# Side-chain changes in a minibinder for Antheraea pernyi general odorant-binding protein 2

The target is general odorant-binding protein 2 from Antheraea pernyi.

Target sequence: TAEVMSHVTAHFGKALEECRDESGLSPEILNEFKHFWSEDFDVVHRELGCAIICMSNKFSLLKDDTRIHHVNMHDYVKSFPNGEVLSAKMVNLIHNCEKQYDDITDECDRVVKVAACFKVDAKKEGIAPEVAMIEAVIEKY

Starting binder sequence: SSSISEFLLNIITDLAYDVMPPEEFEEFYDKIDEADDKDEITLEDAFEFLAMALEALEESLAQ

The predicted pose of the binder on its target:
Amino acid sequence: TAEVMSHVTAHFGKALEECRDESGLSPEILNEFKHFWSEDFDVVHRELGCAIICMSNKFSLLKDDTRIHHVNMHDYVKSFPNGEVLSAKMVNLIHNCEKQYDDITDECDRVVKVAACFKVDAKKEGIAPEVAMIEAVIEKY
Amino acid sequence: SSSISEFLLNIITDLAYDVMPPEEFEEFYDKIDEADDKDEITLEDAFEFLAMALEALEESLAQ
Repeated sequence: TAEVMSHVTAHFGKALEECRDESGLSPEILNEFKHFWSEDFDVVHRELGCAIICMSNKFSLLKDDTRIHHVNMHDYVKSFPNGEVLSAKMVNLIHNCEKQYDDITDECDRVVKVAACFKVDAKKEGIAPEVAMIEAVIEKY
Repeated sequence: SSSISEFLLNIITDLAYDVMPPEEFEEFYDKIDEADDKDEITLEDAFEFLAMALEALEESLAQ
């Protein structure tokens, strides 16, 4: 659900600052990760793909080929309050997006495409949180 | 909005997660990909995936 996704986003987003130098992601592109879900934020910059890979690796969420580690991603989502209601839907949406862009060789370019796809599909499925929902839980993490 | 098959797939995925060894769970997603080649996961596909998860559960309960 969107409430569970707010917890996931808040916790995952804490890794952003550790990943800025490695990825080259400037604050002008994305100052705080909670704004990933903003209607006016376009998920298009390669640097964001690099940052997401770095952040995902902080939580062991990717396999060696930078595709999601299915067990670990399910485990991660289920660790949040009521996460069991979201995990299958979220992981399956990401997996489907990965299939669509499997032919992209550059890992950062591929991941930003997958993230963009996921944002669109999550909004269609009603699991995308409002920024205010993320702000409400951000201090817990 | 999801089709009935997608709704069932999510439920079956949770079962597979609970009962399959990790390496078999990665293979579960390979099977989903094979079925998805025809544009849409059917109800028959969903029952096939359920059978896979139940076989894994049966093996886990065998002692």

All structures are computed, and every outcome is inferred from them rather than measured.

## 1. Leucines at positions 10 and 13

With leucine in place of both Asn10 and Thr13, the design comes out behind the starting binder, the initial reference, in the prediction. The original residues, on helix 1, hydrogen-bond to target Asn92, which leucine side chains cannot do. Leu10 still rests against target Ala88 and Lys89, but Leu13 only grazes Asn92, and salt bridges to target Lys78 and Lys63 disappear. Lost polar contacts may explain the result, although neither change is isolated.

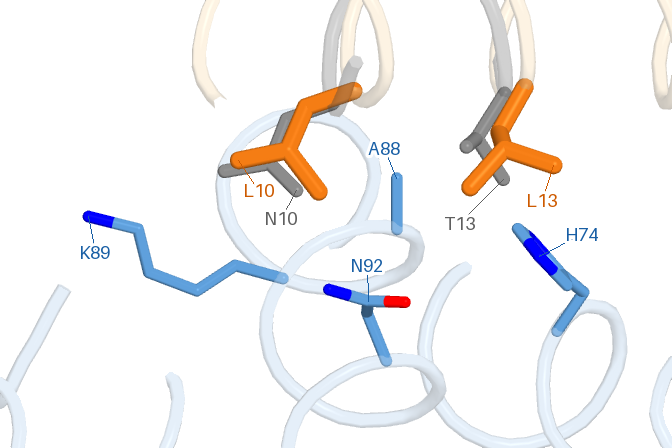
Leucine in place of Asn10 and Thr13, with old side chains gray, new ones orange, and target His74, Ala88, Lys89 and Asn92 blue. Only one of the repeated predictions is pictured each time, with dashes for its possible hydrogen bonds; the discussion ignores those that don't recur across predictions.

## 2. Positions 1, 2, 10 and 25

This design has asparagine in place of Ser1, lysine in place of Ser2, alanine in place of Asn10 and asparagine in place of Phe25. The predicted effect is strongly negative, and the binder cannot be placed reliably. The serines had no lasting target contact, whereas Asn10 bonded to target Asn92 and Phe25 lay against target His70, Val71 and His74. Removal of that aromatic ring is a plausible but unproven cause.

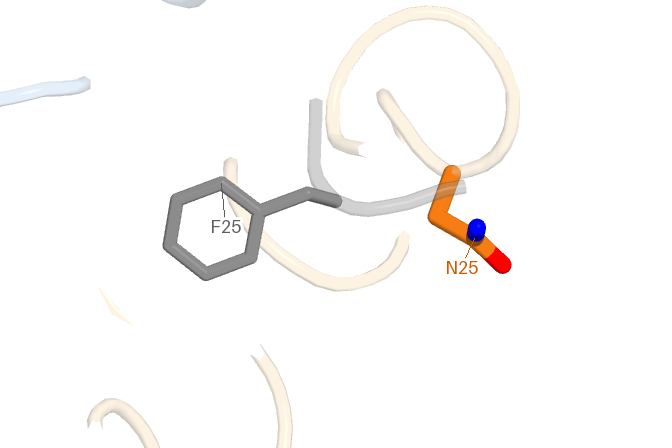
Asparagine in place of Phe25, with the old binder overlaid on the new pose and no target residue near enough to draw.

## 3. Positions 10 and 36

Valine in place of Asn10, with serine in place of Asp36, leaves the prediction about level. Val10 touches target Lys89 but gives up the bond to Asn92, while Ser36 holds target Lys99 by a hydrogen bond instead of a salt bridge. Neither original interaction appears essential, and the reference stands.

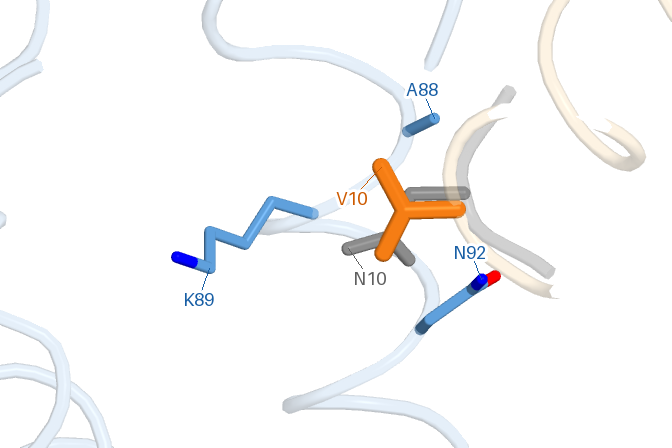
Valine in place of Asn10, beside target Ala88, Lys89 and Asn92.

## 4. Aspartate at position 10

Aspartate in place of Asn10 has a roughly neutral predicted effect and is not adopted here. Similar in shape to asparagine, it keeps the hydrogen bond to target Asn92 and adds a salt bridge to Lys89. Elsewhere, binder Asp33 takes over from Asp37 in pairing with target Lys99. A new charge pair thus need not improve a design.

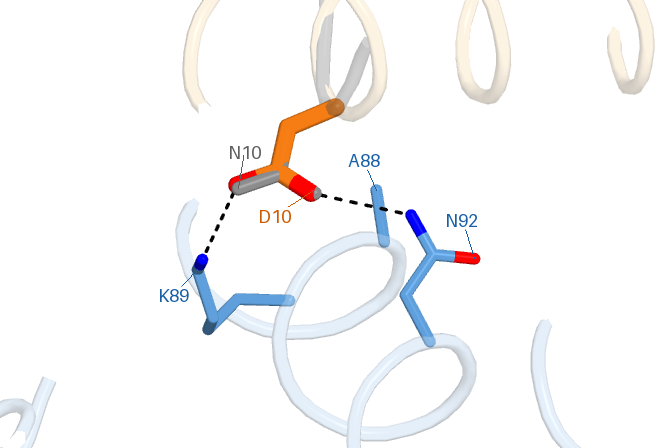
Aspartate in place of Asn10, with target Ala88, Lys89 and Asn92.

## 5. Glutamate at position 14

Glutamate in place of Asp14 puts the design behind in the prediction. The salt bridge to target Lys78 persists, and the longer side chain hydrogen-bonds to target Ser87 and the backbone of Ala88. It also approaches target Glu84. Charge repulsion, or the cost of ordering a more flexible side chain, may outweigh the added bonds.

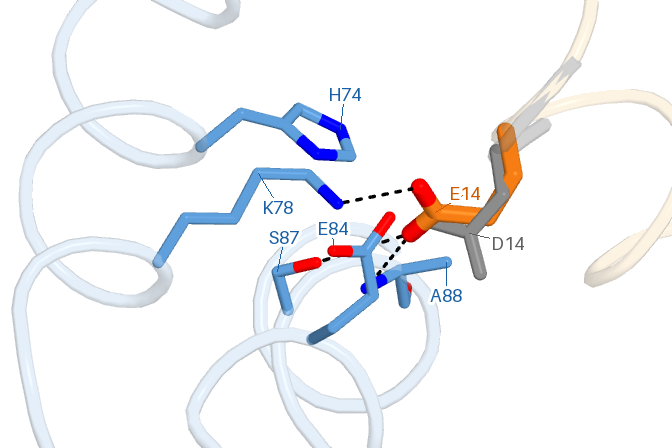
Glutamate in place of Asp14, among target His74, Lys78, Glu84, Ser87 and Ala88.

## 6. Positions 10, 18, 25 and 39

The binder receives aspartate in place of Asn10, lysine in place of Asp18, tyrosine in place of Phe25 and glycine in place of Asp39. It comes out ahead in the prediction and becomes the reference, carrying all four changes forward. Asp10 again pairs with target Lys89. Tyr25 loses the packing against target His70 and hydrogen-bonds to His74, which loses its bond to binder Tyr29. Positions 18 and 39 have no stable target contact before or after. No single change can take the credit.

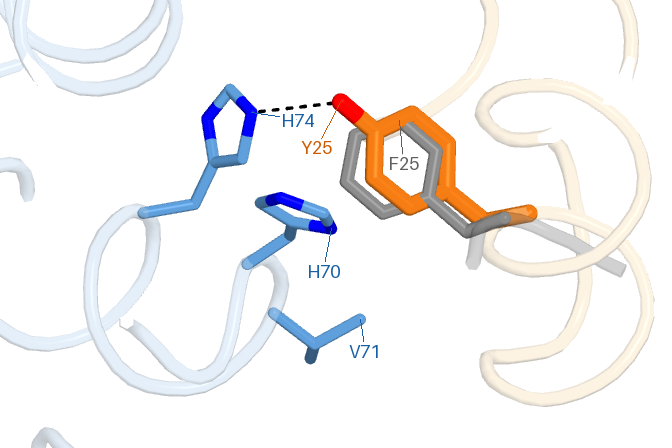
Tyrosine in place of Phe25, near target His70, Val71 and His74.

## 7. Positions 25 and 58

For phenylalanine in place of Tyr25 and alanine in place of Glu58, the predicted effect is positive, making this the new reference. The restored ring lies against target His70 as well as Val71 and His74, and binder Glu26 regains its salt bridge to target Lys63. Position 58, on helix 3, stays off the interface. The contacts point toward Phe25, though this comparison alone cannot separate the changes.

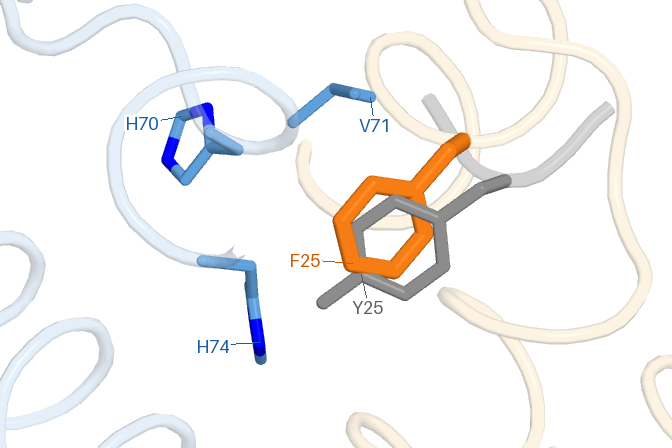
Phenylalanine in place of Tyr25, near target His70, Val71 and His74.

## 8. Positions 14 and 51

Glutamate in place of Asp14, with aspartate in place of Ala51, comes out far behind in the prediction. Glu14 preserves the pairing with target Lys78, and neither residue at position 51 engages the target, so the contacts do not explain so large a drop. A new charge on helix 3 might disturb the binder's own packing, adding to the cost of Glu14.

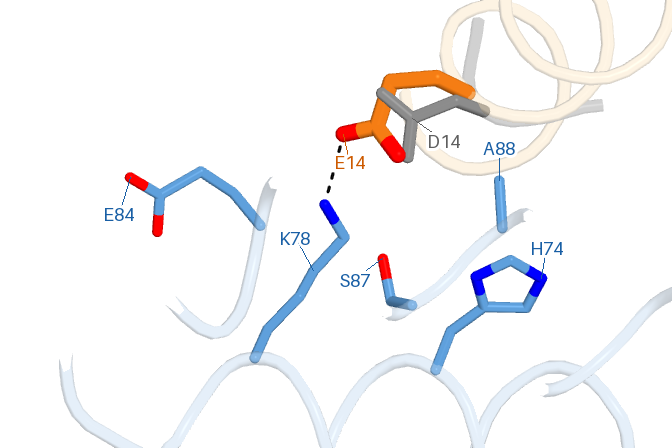
Glutamate in place of Asp14, with nearby target residues including Lys78 and Glu84.

## 9. Tyrosine at position 25

Taken alone, tyrosine in place of Phe25 has a negative predicted effect. The ring again gains a hydrogen bond to target His74 and leaves His70, while salt bridges to target Lys63 and Lys78 are lost. This patch seems to suit a ring without a hydroxyl, which suggests that design 6 advances despite its tyrosine.

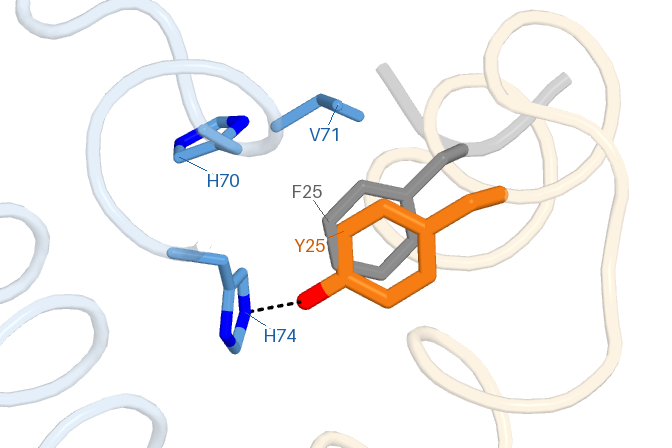
Tyrosine in place of Phe25, alongside target His70, Val71 and His74.

## 10. Positions 6, 14, 36 and 61

Lysine in place of Glu6, glutamate in place of Asp14, arginine in place of Asp36 and glutamate in place of Leu61 together fall far behind in the prediction. Lys6 removes a like-charge approach to target Glu125 but scarcely reaches that residue. Arg36 cannot form a salt bridge with target Lys99, and neighboring binder Asp37 loses that pairing too. Glu14 keeps target Lys78 and bonds to Ser87, while position 61 remains out of contact. Charge reversal near Lys99 may contribute, but its share is unknown.

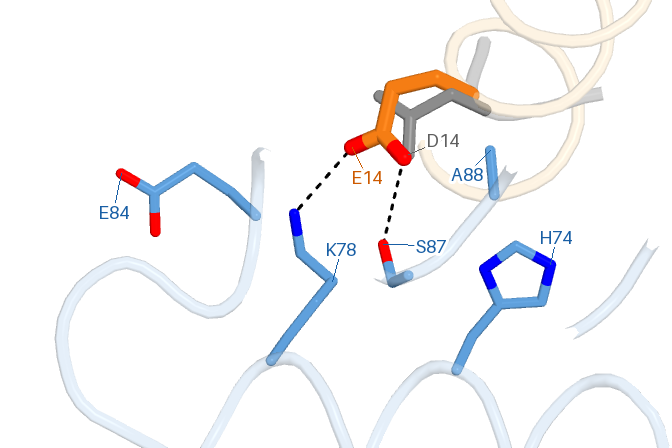
Glutamate in place of Asp14, with surrounding target residues including Lys78 and Ser87.

## 11. Positions 6, 18, 23 and 26

The changes are serine in place of Glu6, glutamate in place of Lys18, and aspartate in place of both Glu23 and Glu26. Their predicted effect is negative. Ser6 hydrogen-bonds to target Lys89 and Glu18 pairs with target Lys78, while position 23 has no steady partner. Glu26, however, had reached target Lys63 and bonded to the side chain and backbone of His70, whereas Asp26 merely brushes His70 and Val71. Its shorter reach probably costs more than the other contacts return.

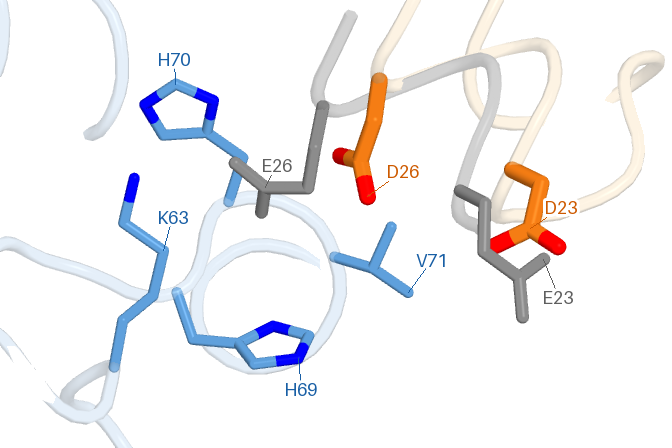
Aspartate in place of Glu26 and Glu23, with target Lys63, His69, His70 and Val71.

## 12. Positions 6, 25, 29 and 36

With serine in place of Glu6, glutamate in place of Phe25, phenylalanine in place of Tyr29 and arginine in place of Asp36, the design comes out far behind in the prediction. No dependable binding arrangement emerges, so explanations rest on the old contacts. Glu25 puts a charge where a ring met target Val71, Phe29 lacks the hydroxyl for bonding to target Asn92, and Arg36 could repel target Lys99.

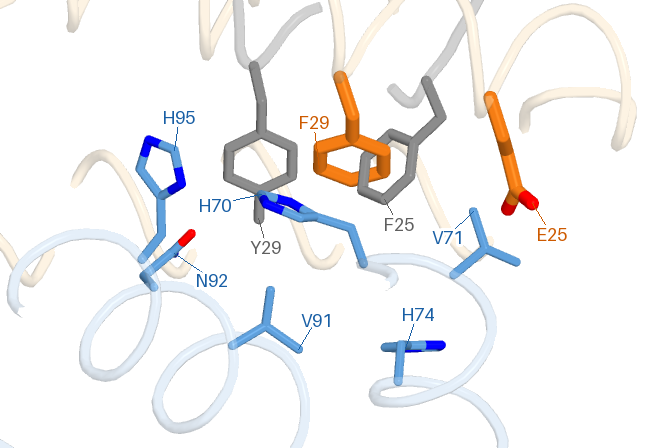
Phenylalanine in place of Tyr29 and glutamate in place of Phe25, with target His70, Val71, His74, Val91, Asn92 and His95.

## 13. Valine at position 53

Valine in place of Ala53 comes out behind in the prediction. Neither residue contacts the target steadily, yet binder Tyr17 loses its packing against target Asp75, and binder Asp36 its salt bridge to target Lys99. Valine is bulkier and less suited to helices than alanine, so it may act indirectly through helix 3.

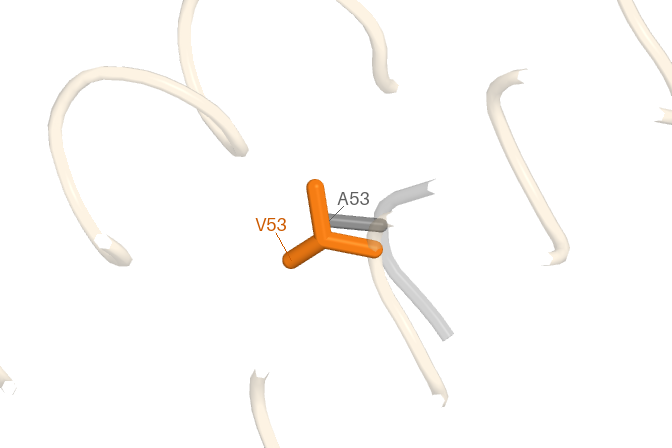
Valine in place of Ala53, with no target residue near enough to draw.

## 14. Glutamine at position 24

For glutamine in place of Glu24, the predicted effect is large and negative. This helix 2 position has no lasting target contact in either form. Binder Asp14 now sits near the like charge of target Glu84, and binder Thr13 gains packing against target Ala88 and Asn92, but these shifts leave the size of the effect unexplained.

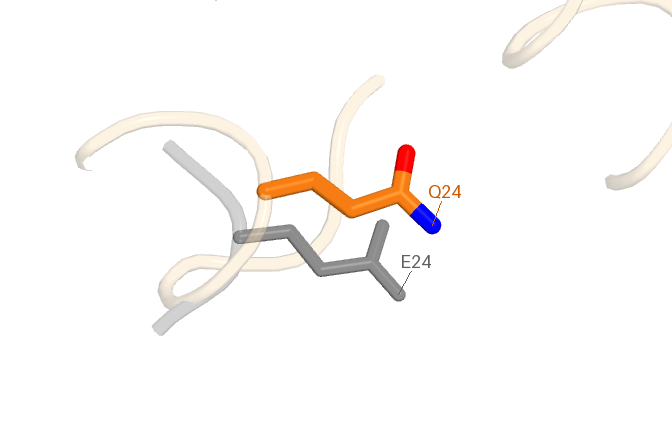
Glutamine in place of Glu24, too far from the target for any of its residues to appear.

## 15. Positions 13, 14, 26 and 29

Histidine in place of Thr13, glutamine in place of both Asp14 and Glu26, and asparagine in place of Tyr29 leave the design far behind in the prediction. Its position on the target is uncertain. The changes remove the charges that paired with target Lys78 and Lys63, the threonine that bonded to target Asn92, and the ring that lay against target His70 and His95. Any of these losses could contribute.

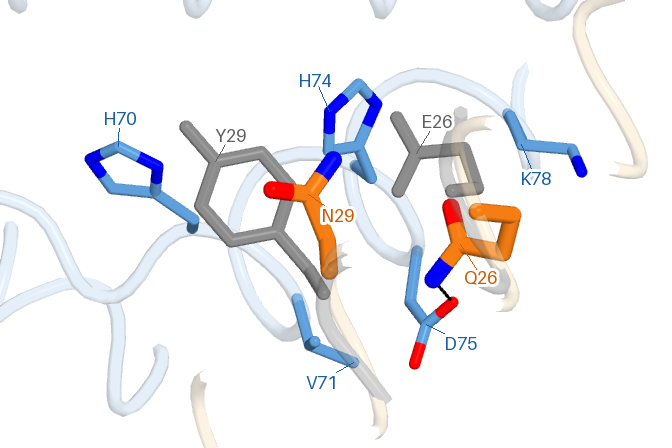
Glutamine in place of Glu26 and asparagine in place of Tyr29, with the old binder overlaid on the new pose near target His70, Val71, His74, Asp75 and Lys78.

## 16. Lysine at position 60

Lysine in place of Ser60 has a positive predicted effect and is retained. Neither side chain has a steady target partner, so the contacts offer no explanation. Lysine may favor helix 3 or offset some of the binder's negative charge.

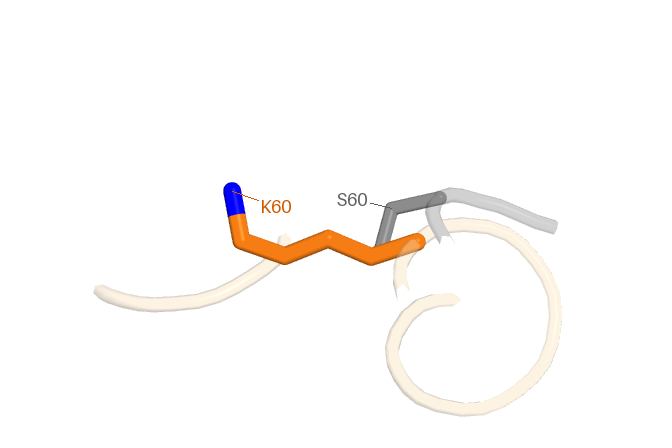
Lysine in place of Ser60, with no target residue close enough to show.

## The best design and what the predictions favor

Design 16 is the best overall, far ahead of the start in the prediction and with a confidently modelled interface. It carries Asp10, Lys18, Gly39, Ala58 and Lys60.

Final binder sequence: SSSISEFLLDIITDLAYKVMPPEEFEEFYDKIDEADDKGEITLEDAFEFLAMALEALAEKLAQ

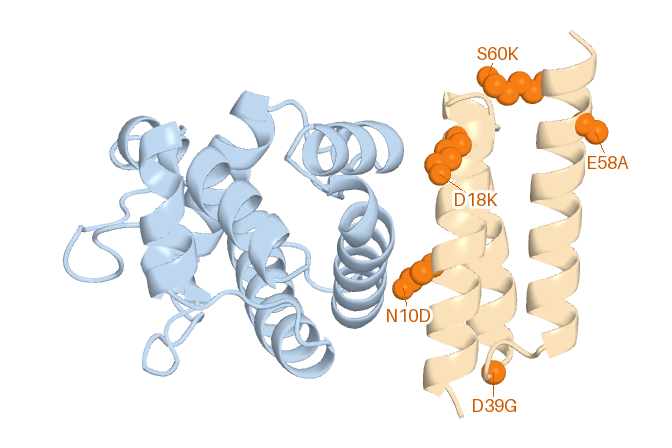
The final complex, with the target pale blue, the binder pale orange and side chains that differ from the start as orange spheres.

The predictions favor aromatic rings against the target's histidines, flanked by acids facing its lysines. On helix 2, phenylalanine is preferred at position 25, against target His70, Val71 and His74. Binder Glu26 appears to need its length to reach target Lys63 and His70, and binder Tyr29 combines packing against target His70 and His95 with a bond to Asn92, although positions 26 and 29 are only varied alongside others. Binder Asp33, Asp36 and Asp37 gather around target Lys99.

On helix 1, aspartate is favored over glutamate at position 14, opposite target Lys78. Binder Thr13 bonds to target Asn92, and binder Tyr17, never varied, lies against target His74, Asp75 and Lys78. Position 10 is more tolerant, with aspartate pairing with target Lys89.

Designs fare worse in the prediction when they include polar replacements for Phe25, a shortened or neutralized Glu26, a bulkier residue at position 13 or arginine at position 36, though most of this evidence comes from combined changes. Positions away from the interface also matter: the predictions favor lysine at 60, and disfavor valine at 53 and glutamine at 24.